# Editing a minibinder against a Cache domain

A phenylalanine sits on a loop of the target, a Cache domain-containing protein from Lachnospiraceae, next to strands rich in isoleucine and valine. A minibinder of 70 residues lays three helices across this surface. All structures and binding outcomes here come from computation, and none from experiment.

Target sequence: MDHNEEQQDEVVEHLKEIKEQGAFEKIGVVDLTGRSLDDTGKTEKIQDTEFLNSMYHNQNYVSNVQDISDTMMIAVPITRNGQVTGAIWGYYSISRI

Starting binder: PSRRQRRAARLLRRAIRARNAEEAGRAFTQLLVALVLGIDPSPEPITDAEIDRLQDRLSDILDAALGPSQ

Predicted complex (target, then binder):
């Protein structure tokens, strides 16, 4: 099965809908190696050790406040057959409330 | 967004401010059931079946987004 840009574009559209309907600043998915795709279609490598450790232990994660953006991240693990394979994450602004 | 979606978002923000990852995860999951599965949550707790369906959909999204692990 070939990986292609059409599958990623469809995922990005779904992420945008989740972002808009949930009022997130940003939303995305990440695998256990730290590869991520967000609602803008940007890919990057996440290296947050606390976050990755929480995923490995099948634990929800809330980050500290990001000083520059006044946001916090929430993440929940994605599992298949009882095994964590990645996470879905989202950022909320907390400074405006 | 529906009234229930707005309520779940409020609960999520509150739990995040409190640094309560378990409560935040539950609220996030409620929101995802509504947004990913298209099911408005009832006053009753989310069922194990709804969680299983959500996890299957999220797994498919993850595979489509990033492909199989290399």
């Amino acid at each position: 099965m070939d990986h292609n840009e059409e599958q990623q574009d469809e995922v990005v559209e779904h992420l945008k809908e989740i972002k808009e309907q949930g009022a997130f600043e940003k939303i995305g998915v990440v695998d256990l190696t730290g590869r991520s795709l967000d609602d803008t279609g940007k890919t990057e490598k996440i290296q947050d050790t606390e976050f990755l450790n929480s995923m490995y232990h099948n634990q929800n994660y809330v980050s500290n406040v990001q000083d520059i953006s006044d946001t916090m991240m929430i993440a929940v693990p994605i599992t298949r057959n009882g095994q964590v394979t990645g996470a879905i994450w989202g950022y909320y602004s907390i400074s405006r409330i | 967004p529906s009234r229930r979606q707005r309520r779940a978002a409020r609960l999520l923000r509150r739990a995040i401010r409190a640094r309560n990852a378990e409560e935040a995860g539950r609220a996030f999951t409620q929101l995802l059931v509504a947004l990913v599965l298209g099911i408005d949550p009832s006053p009753e707790p989310i069922t194990d079946a709804e969680i299983d369906r959500l996890q299957d959909r999220l797994s498919d999204i993850l595979d489509a987004a990033l492909g199989p692990s290399q």

The binder's helix 1 lies against target Met72, Ile74 and Tyr92. Helix 2 meets the loop phenylalanine, Phe24, and the target's central strands, while helix 3 runs past target Thr79 and Arg80 toward Arg35. Each round edits the working design, the best so far, and is compared with it. Edits come in pairs, so each outcome belongs to the pair.

## Round 1: A9I+S59G

Q: What follows from enlarging Ala9 in helix 1 and removing the Ser59 side chain in helix 3?

A: A9I+S59G is a better predicted binder and becomes the working design. Ile9 rests against target Gly22 and Tyr92, which alanine only grazes. Gly59 gives up a hydrogen bond to the target's Thr79 backbone, but binder Asp56 gains a salt bridge to target Arg80, and binder Arg19 a hydrogen bond to target Asn64. Fuller nonpolar packing and these polar links may both help.

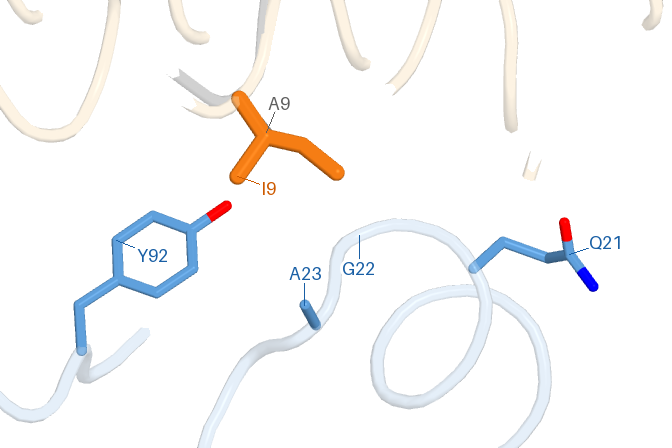
A9I, with the old side chain gray, the new one orange, and target residues including Gly22 and Tyr92 blue. Here and below, any dashes link polar atoms that lie close in one sampled model; some don't hold up in repeat predictions, and the text doesn't count them.

## Round 2: F28Y+L31E

Q: How does helix 2 fare with a hydroxyl at position 28 and a charge at 31?

A: F28Y+L31E is predicted to diminish binding sharply. Tyr28 keeps phenylalanine's neighbors and adds a hydrogen bond to the target's Trp89 backbone, while Glu31 takes leucine's place against target Phe24. Drawing polar groups out of water probably costs more than that bond repays.

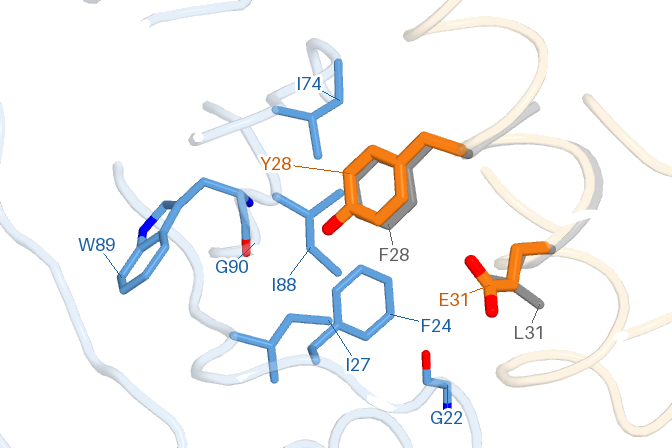
F28Y+L31E near target Phe24, Ile74, Ile88 and Trp89.

## Round 3: F28E+L31M

Q: What if the charge goes at 28, with methionine at 31?

A: By the model, F28E+L31M is far less likely to bind. Phe28's contacts with target Phe24, Ile74, Val76, Ile88 and Trp89 vanish, and neither new residue stays in touch with the target. A carboxylate seems a poor substitute for a ring on this oily patch.

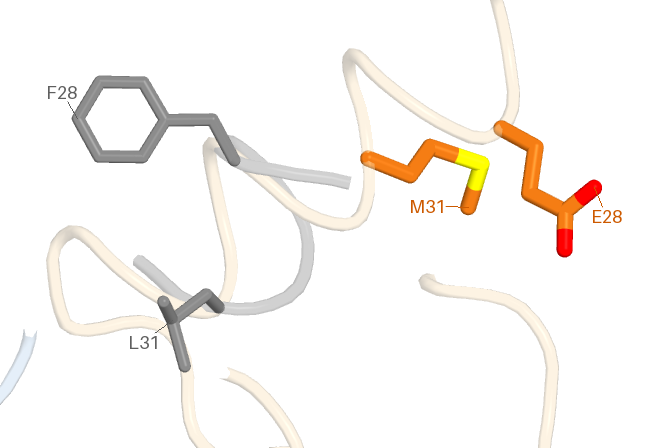
F28E+L31M, with the old binder overlaid on the new pose and no target residue near enough to draw.

## Round 4: I16N+R19Y

Q: What do an amide in helix 1 and a ring in the following loop change?

A: I16N+R19Y is a poorer predicted binder. Asn16 trades isoleucine's packing against target Met72, Ile74 and Tyr92 for a hydrogen bond to the Met73 backbone. Tyr19 preserves the bond to target Asn64 and also reaches Val62 and Ser63, apparently too little compensation.

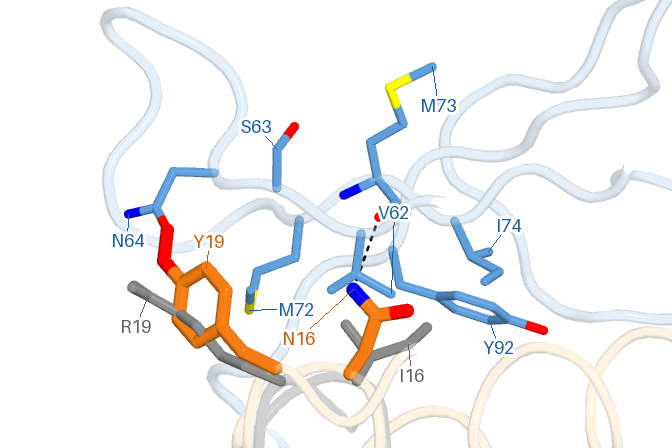
I16N+R19Y beside target Val62, Asn64, Met72 and Met73.

## Round 5: L32S+L62Q

Q: Suppose leucines in helices 2 and 3 turn polar?

A: L32S+L62Q is computed to be strongly unfavorable. Ser32 touches target Ile18 in place of Ile88. Gln62 hydrogen-bonds to target Thr85 but loses Val29 and Ile78, suggesting that polar bonds do not make up for the leucines' hydrophobic cover.

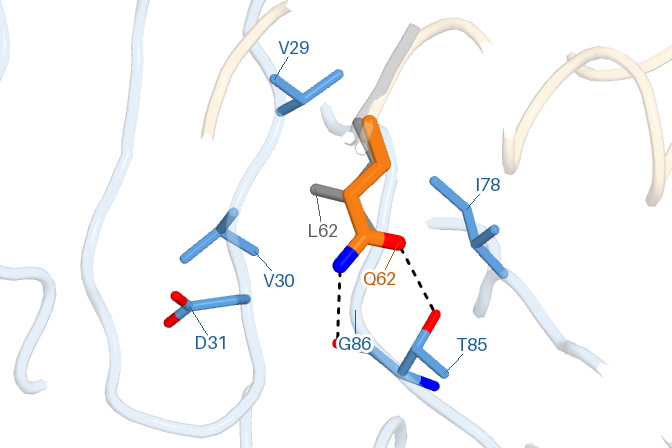
L62Q among target Val29, Ile78 and Thr85.

## Round 6: R17V+G25M

Q: What comes of shortening Arg17 and giving Gly25, in helix 2, a side chain?

A: R17V+G25M is far inferior by the score. Val17 loses arginine's hydrogen bond to the target's Ile94 backbone. Met25 presses against target Asn60, Ile74, Ala75 and Val76, where glycine makes little contact, yet binder Ile16 loses target Ile74. The methionine may prop the surfaces apart.

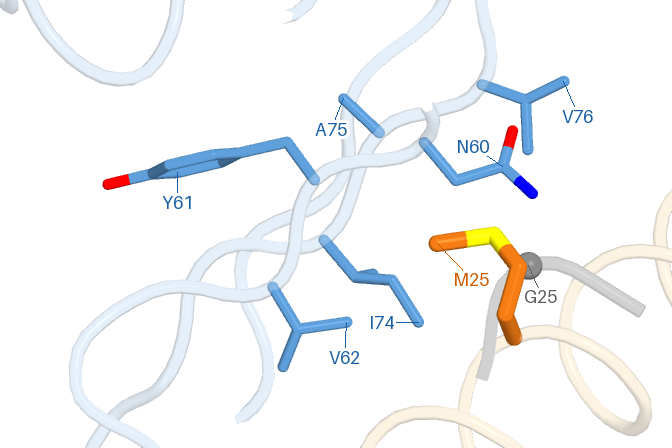
G25M facing target Asn60, Ile74, Ala75 and Val76.

## Round 7: L35I+D60T

Q: Does it matter if Leu35 becomes its isomer and Asp60 loses its charge?

A: L35I+D60T leaves predicted binding about level and is not kept. Like leucine, Ile35 lies against target Ile18 and Gln21. Salt bridges from binder positions 56 and 60 to target Arg80 disappear, perhaps tolerably because binder Asp63 still offers one.

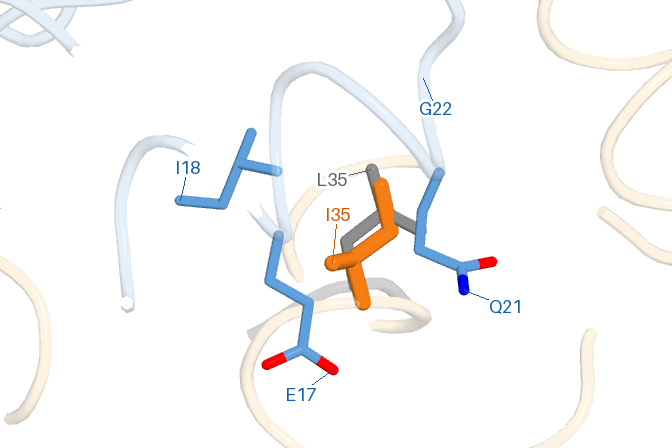
L35I next to target Ile18 and Gln21.

## Round 8: I16P+L35F

Q: How about proline at 16 and phenylalanine at 35?

A: The model finds I16P+L35F less likely to bind. Pro16 loses isoleucine's contacts, and nearby binder Arg19 lets go of target Asn64 and Met72. Proline lacks a backbone amide hydrogen and may distort the end of helix 1. Phe35 exchanges target Ile18 for Gly22.

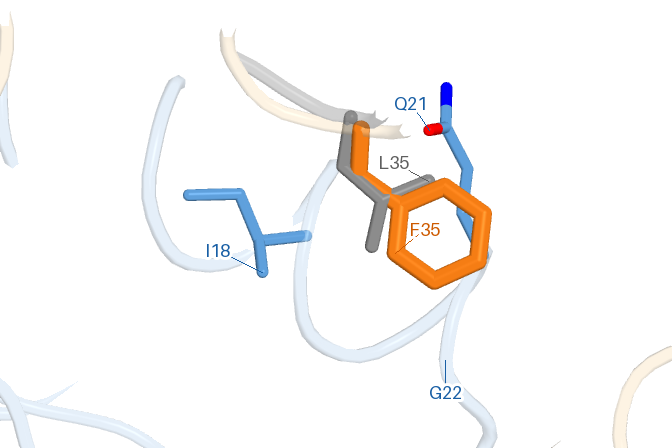
L35F with target Ile18, Gln21 and Gly22.

## Round 9: E22N+G25M

Q: What happens when methionine at 25 is paired with asparagine at 22?

A: E22N+G25M is a much poorer predicted binder. Asn22 loses only a faint contact with target Asn60. Met25 again meets target Asn60 and Ile74, while binder Ile9 and Leu12 lose packing. Large setbacks with different partners point to bulk at 25 as the likely cause.

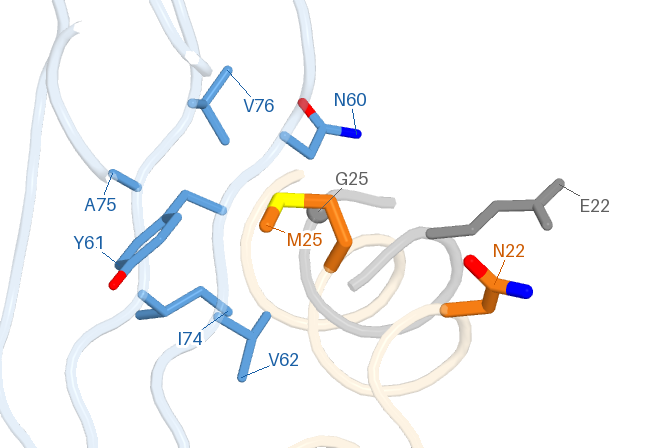
E22N+G25M near target Asn60, Ile74 and Ala75.

## Round 10: A24L+V36I

Q: How does the interface respond to larger nonpolar side chains along helix 2?

A: A24L+V36I is computed to be very unfavorable. Ile36 keeps valine's contact with target Ile18. Leu24 reaches target Val62 as well as Ile74, but binder Ile16 loses Ile74 and binder Ile9 loses target Tyr92. The space at 24 may suit only a small residue.

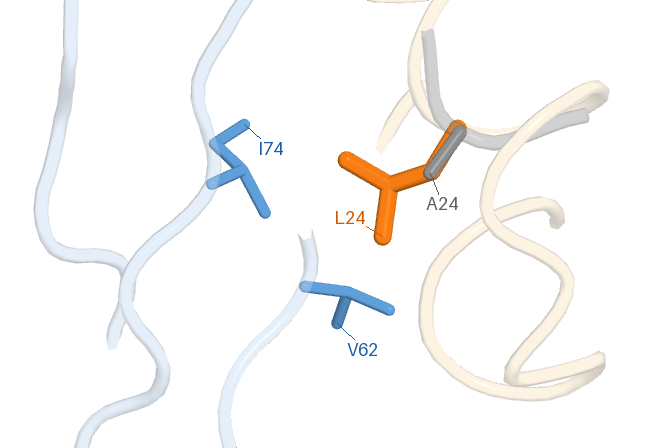
A24L against target Val62 and Ile74.

## Round 11: Q5E+A27I

Q: What is the effect of an acid early in helix 1 and isoleucine in mid-helix 2?

A: Q5E+A27I is predicted to boost binding, and both edits join the working design. Gln5 only brushes target Gln21, and neither Glu5 nor the old or new residue at 27 holds a lasting target contact. The contacts do not explain this gain; an effect on the binder's own fold is possible.

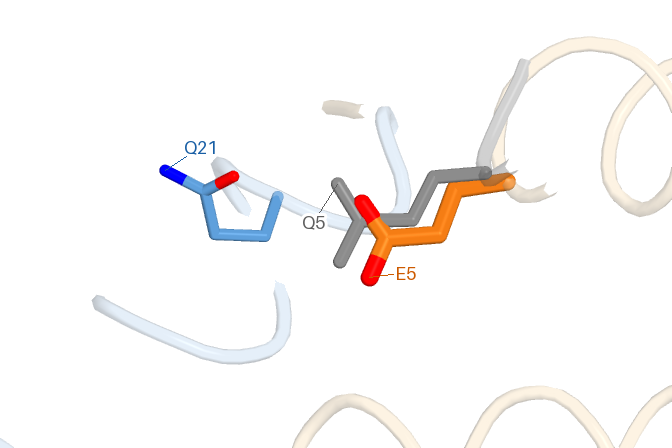
Q5E near target Gln21.

## Round 12: I16A+L66F

Q: What if Ile16 shrinks while Leu66, late in helix 3, becomes aromatic?

A: By the score, I16A+L66F is inferior. Ala16 retains target Tyr92 but loses Met72 and Ile74. Phe66 adds target Val29 and Leu37 while dropping the backbone hydrogen bond to Arg35. Either loss could outweigh the ring's wider reach.

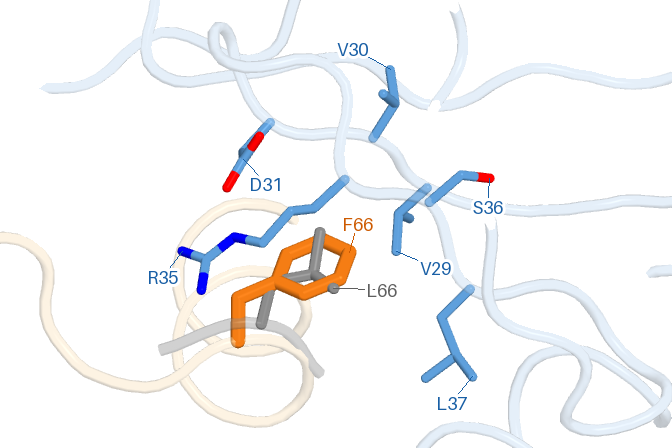
L66F among target Val29, Asp31, Arg35 and Leu37.

## Round 13: I9K+A24N

Q: How do lysine at 9 and asparagine at 24 perform?

A: Predicted binding falls steeply with I9K+A24N. Lys9 leaves target Gly22 and Tyr92 for Ala23, and binder Arg13 loses its hold on target Tyr92 and Ser93. Asn24 extends to target Val62, as leucine does there, which again fits crowding.

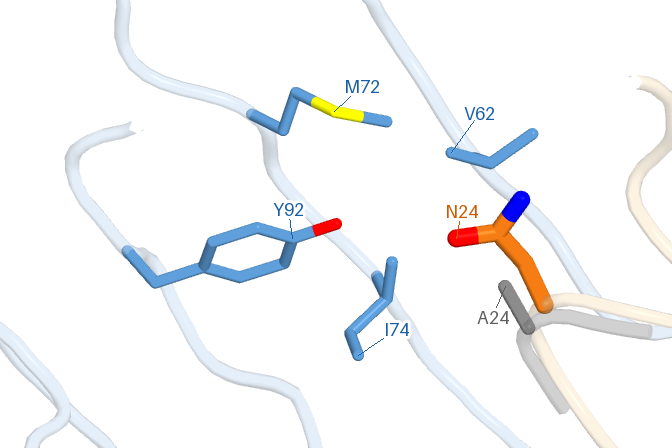
A24N beside target Val62, Met72 and Ile74.

## Round 14: Q55W+L66W

Q: What does a pair of tryptophans do for helix 3?

A: Q55W+L66W is computed to be unfavorable. Trp55 still hydrogen-bonds to target Thr79 but lacks glutamine's bonds to the Pro77 and Thr79 backbone. Trp66 gains target Leu37 and loses Val30 and the bond to Arg35. Bulky rings may hinder the close approach these bonds need.

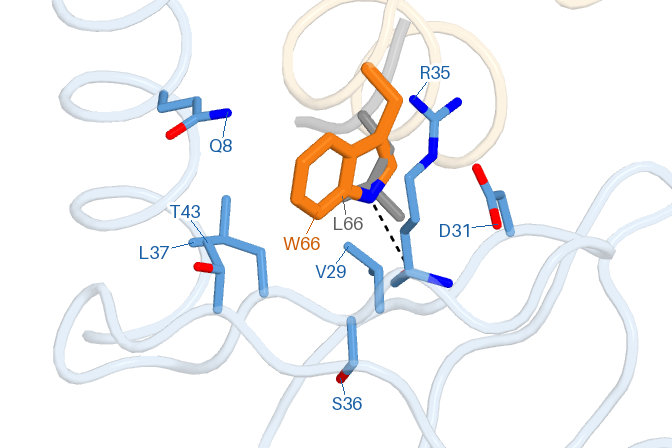
L66W near target Asp31, Arg35, Ser36 and Leu37.

## Round 15: A21L+D56W

Q: And leucine at the start of helix 2, with tryptophan at 56?

A: A21L+D56W is about as likely to bind, by the model, so the working design stands. Leu21 loses target Tyr61 but gains a backbone hydrogen bond to Asn60. Trp56 leans on target Arg80 and keeps its backbone bond there. Both positions appear to have spare room.

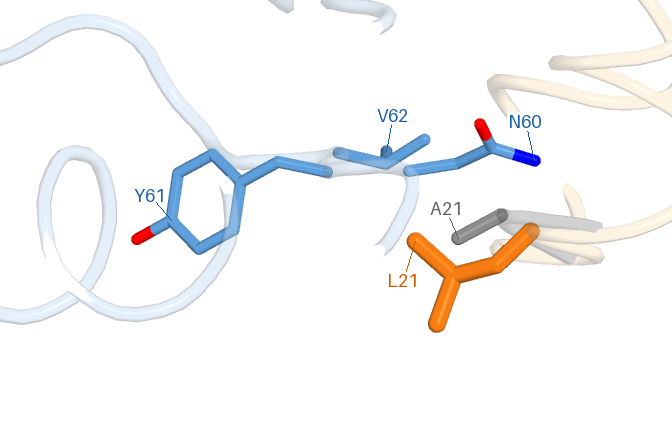
A21L alongside target Asn60, Tyr61 and Val62.

## Round 16: R17H+Q55N

Q: What results from shorter polar side chains at 17 and 55?

A: R17H+Q55N is computed to be roughly neutral and is not adopted. His17 loses the bond to target Ile94, which suggests that bond is dispensable. Asn55 gives up target Pro77 but keeps hydrogen bonds to Thr79's backbone and side chain, which may be enough.

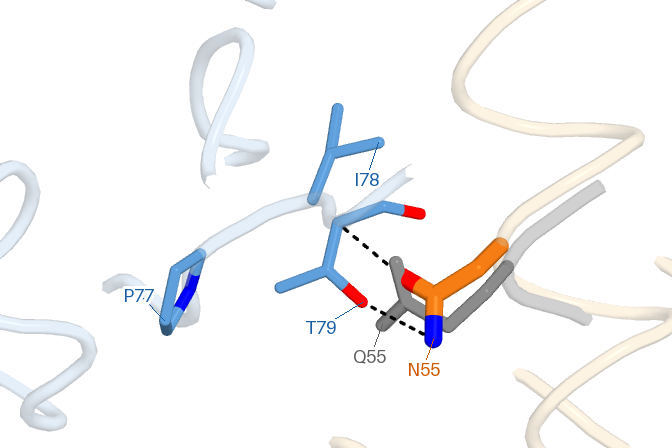
Q55N with target Pro77, Ile78 and Thr79.

## Round 17: Q55E+A65P

Q: How does helix 3 take glutamate at 55 and proline at 65?

A: Q55E+A65P is predicted to diminish binding greatly. Glu55, lacking an amide donor, loses the bonds to the target's backbone. Pro65 moves from target Val11 and Leu37 to Asn4, and binder Leu66 loses its bond to target Arg35, possibly because proline bends the helix.

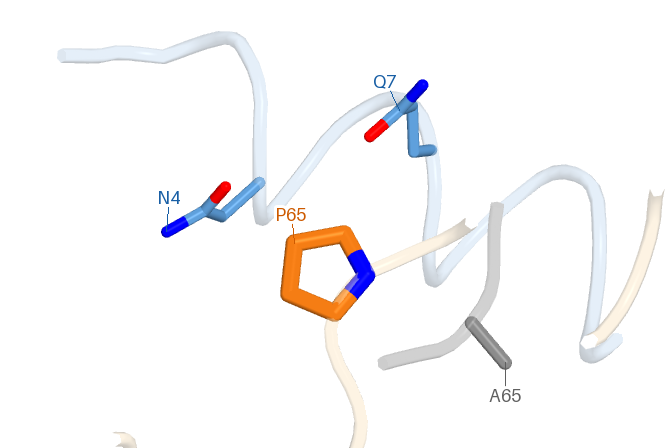
A65P near target Asn4 and Gln7, with the old binder overlaid on the new pose.

## Round 18: I16A+R17L

Q: What about alanine and leucine side by side at the end of helix 1?

A: I16A+R17L makes a poorer predicted binder. Ala16 loses target Met72 and Ile74 and only skims Tyr92, while Leu17 loses target Ile94. Since round 16 tolerates the latter loss, the missing isoleucine is the likelier cause.

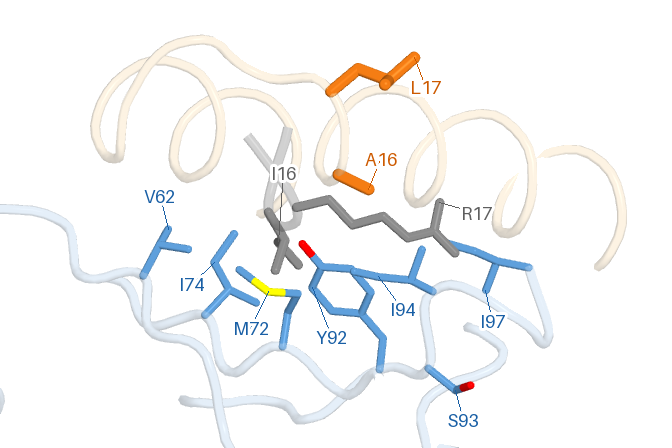
I16A+R17L facing target Met72, Ile74, Tyr92 and Ile94.

## Round 19: L32R+L58Y

Q: What changes when the leucines at 32 and 58 become arginine and tyrosine?

A: L32R+L58Y is markedly inferior by the score. Arg32 still touches target Ile88, bringing charge to a nonpolar spot. Tyr58 keeps target Ile78 and Ile88 and adds Ile18 and a hydrogen bond to His14, but binder Leu31 loses target Phe24. Buried charge, extra bulk or both may be responsible.

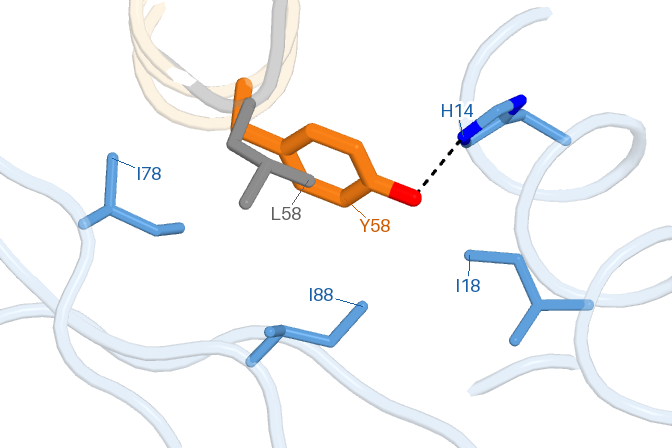
L58Y among target His14, Ile18, Ile78 and Ile88.

## The resulting design

The best design overall carries A9I+S59G and Q5E+A27I. It is a better predicted binder than the start, and its interface is modelled with confidence.

Final binder: PSRRERRAIRLLRRAIRARNAEEAGRIFTQLLVALVLGIDPSPEPITDAEIDRLQDRLGDILDAALGPSQ

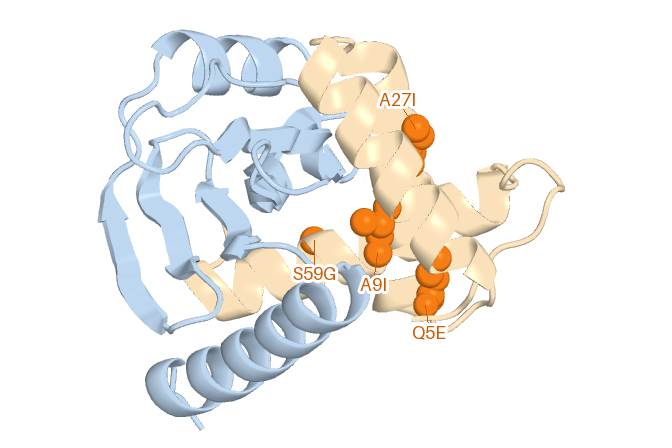
The final complex, with the target pale blue, the binder pale orange and side chains that differ from the start as orange spheres.

## What this target wants

The predictions favor a nonpolar center: binder Phe28 and Leu31 against target Phe24, and binder Leu32, Leu58 and Leu62 over the patch around target Ile78 and Ile88. In helix 1 they favor isoleucine at 9, beside target Tyr92, and at 16, spanning target Met72, Ile74 and Tyr92. Binder positions 24 and 25 fare best as alanine and glycine.

Along helix 3, the preferred pattern is an amide at 55 for the target's Thr79 backbone, some acidic partner for target Arg80, and binder Ala65 and Leu66 with their backbone hydrogen bonds intact. Binder positions 17, 21, 35, 56 and 60 accept at least some change.

As far as paired edits can show, the predictions argue against polar or charged groups in the center, bulk at 24 or 25, aromatic rings at 66 and proline in the contacting helices. They favor preserving close hydrophobic packing over adding hydrogen bonds at its expense.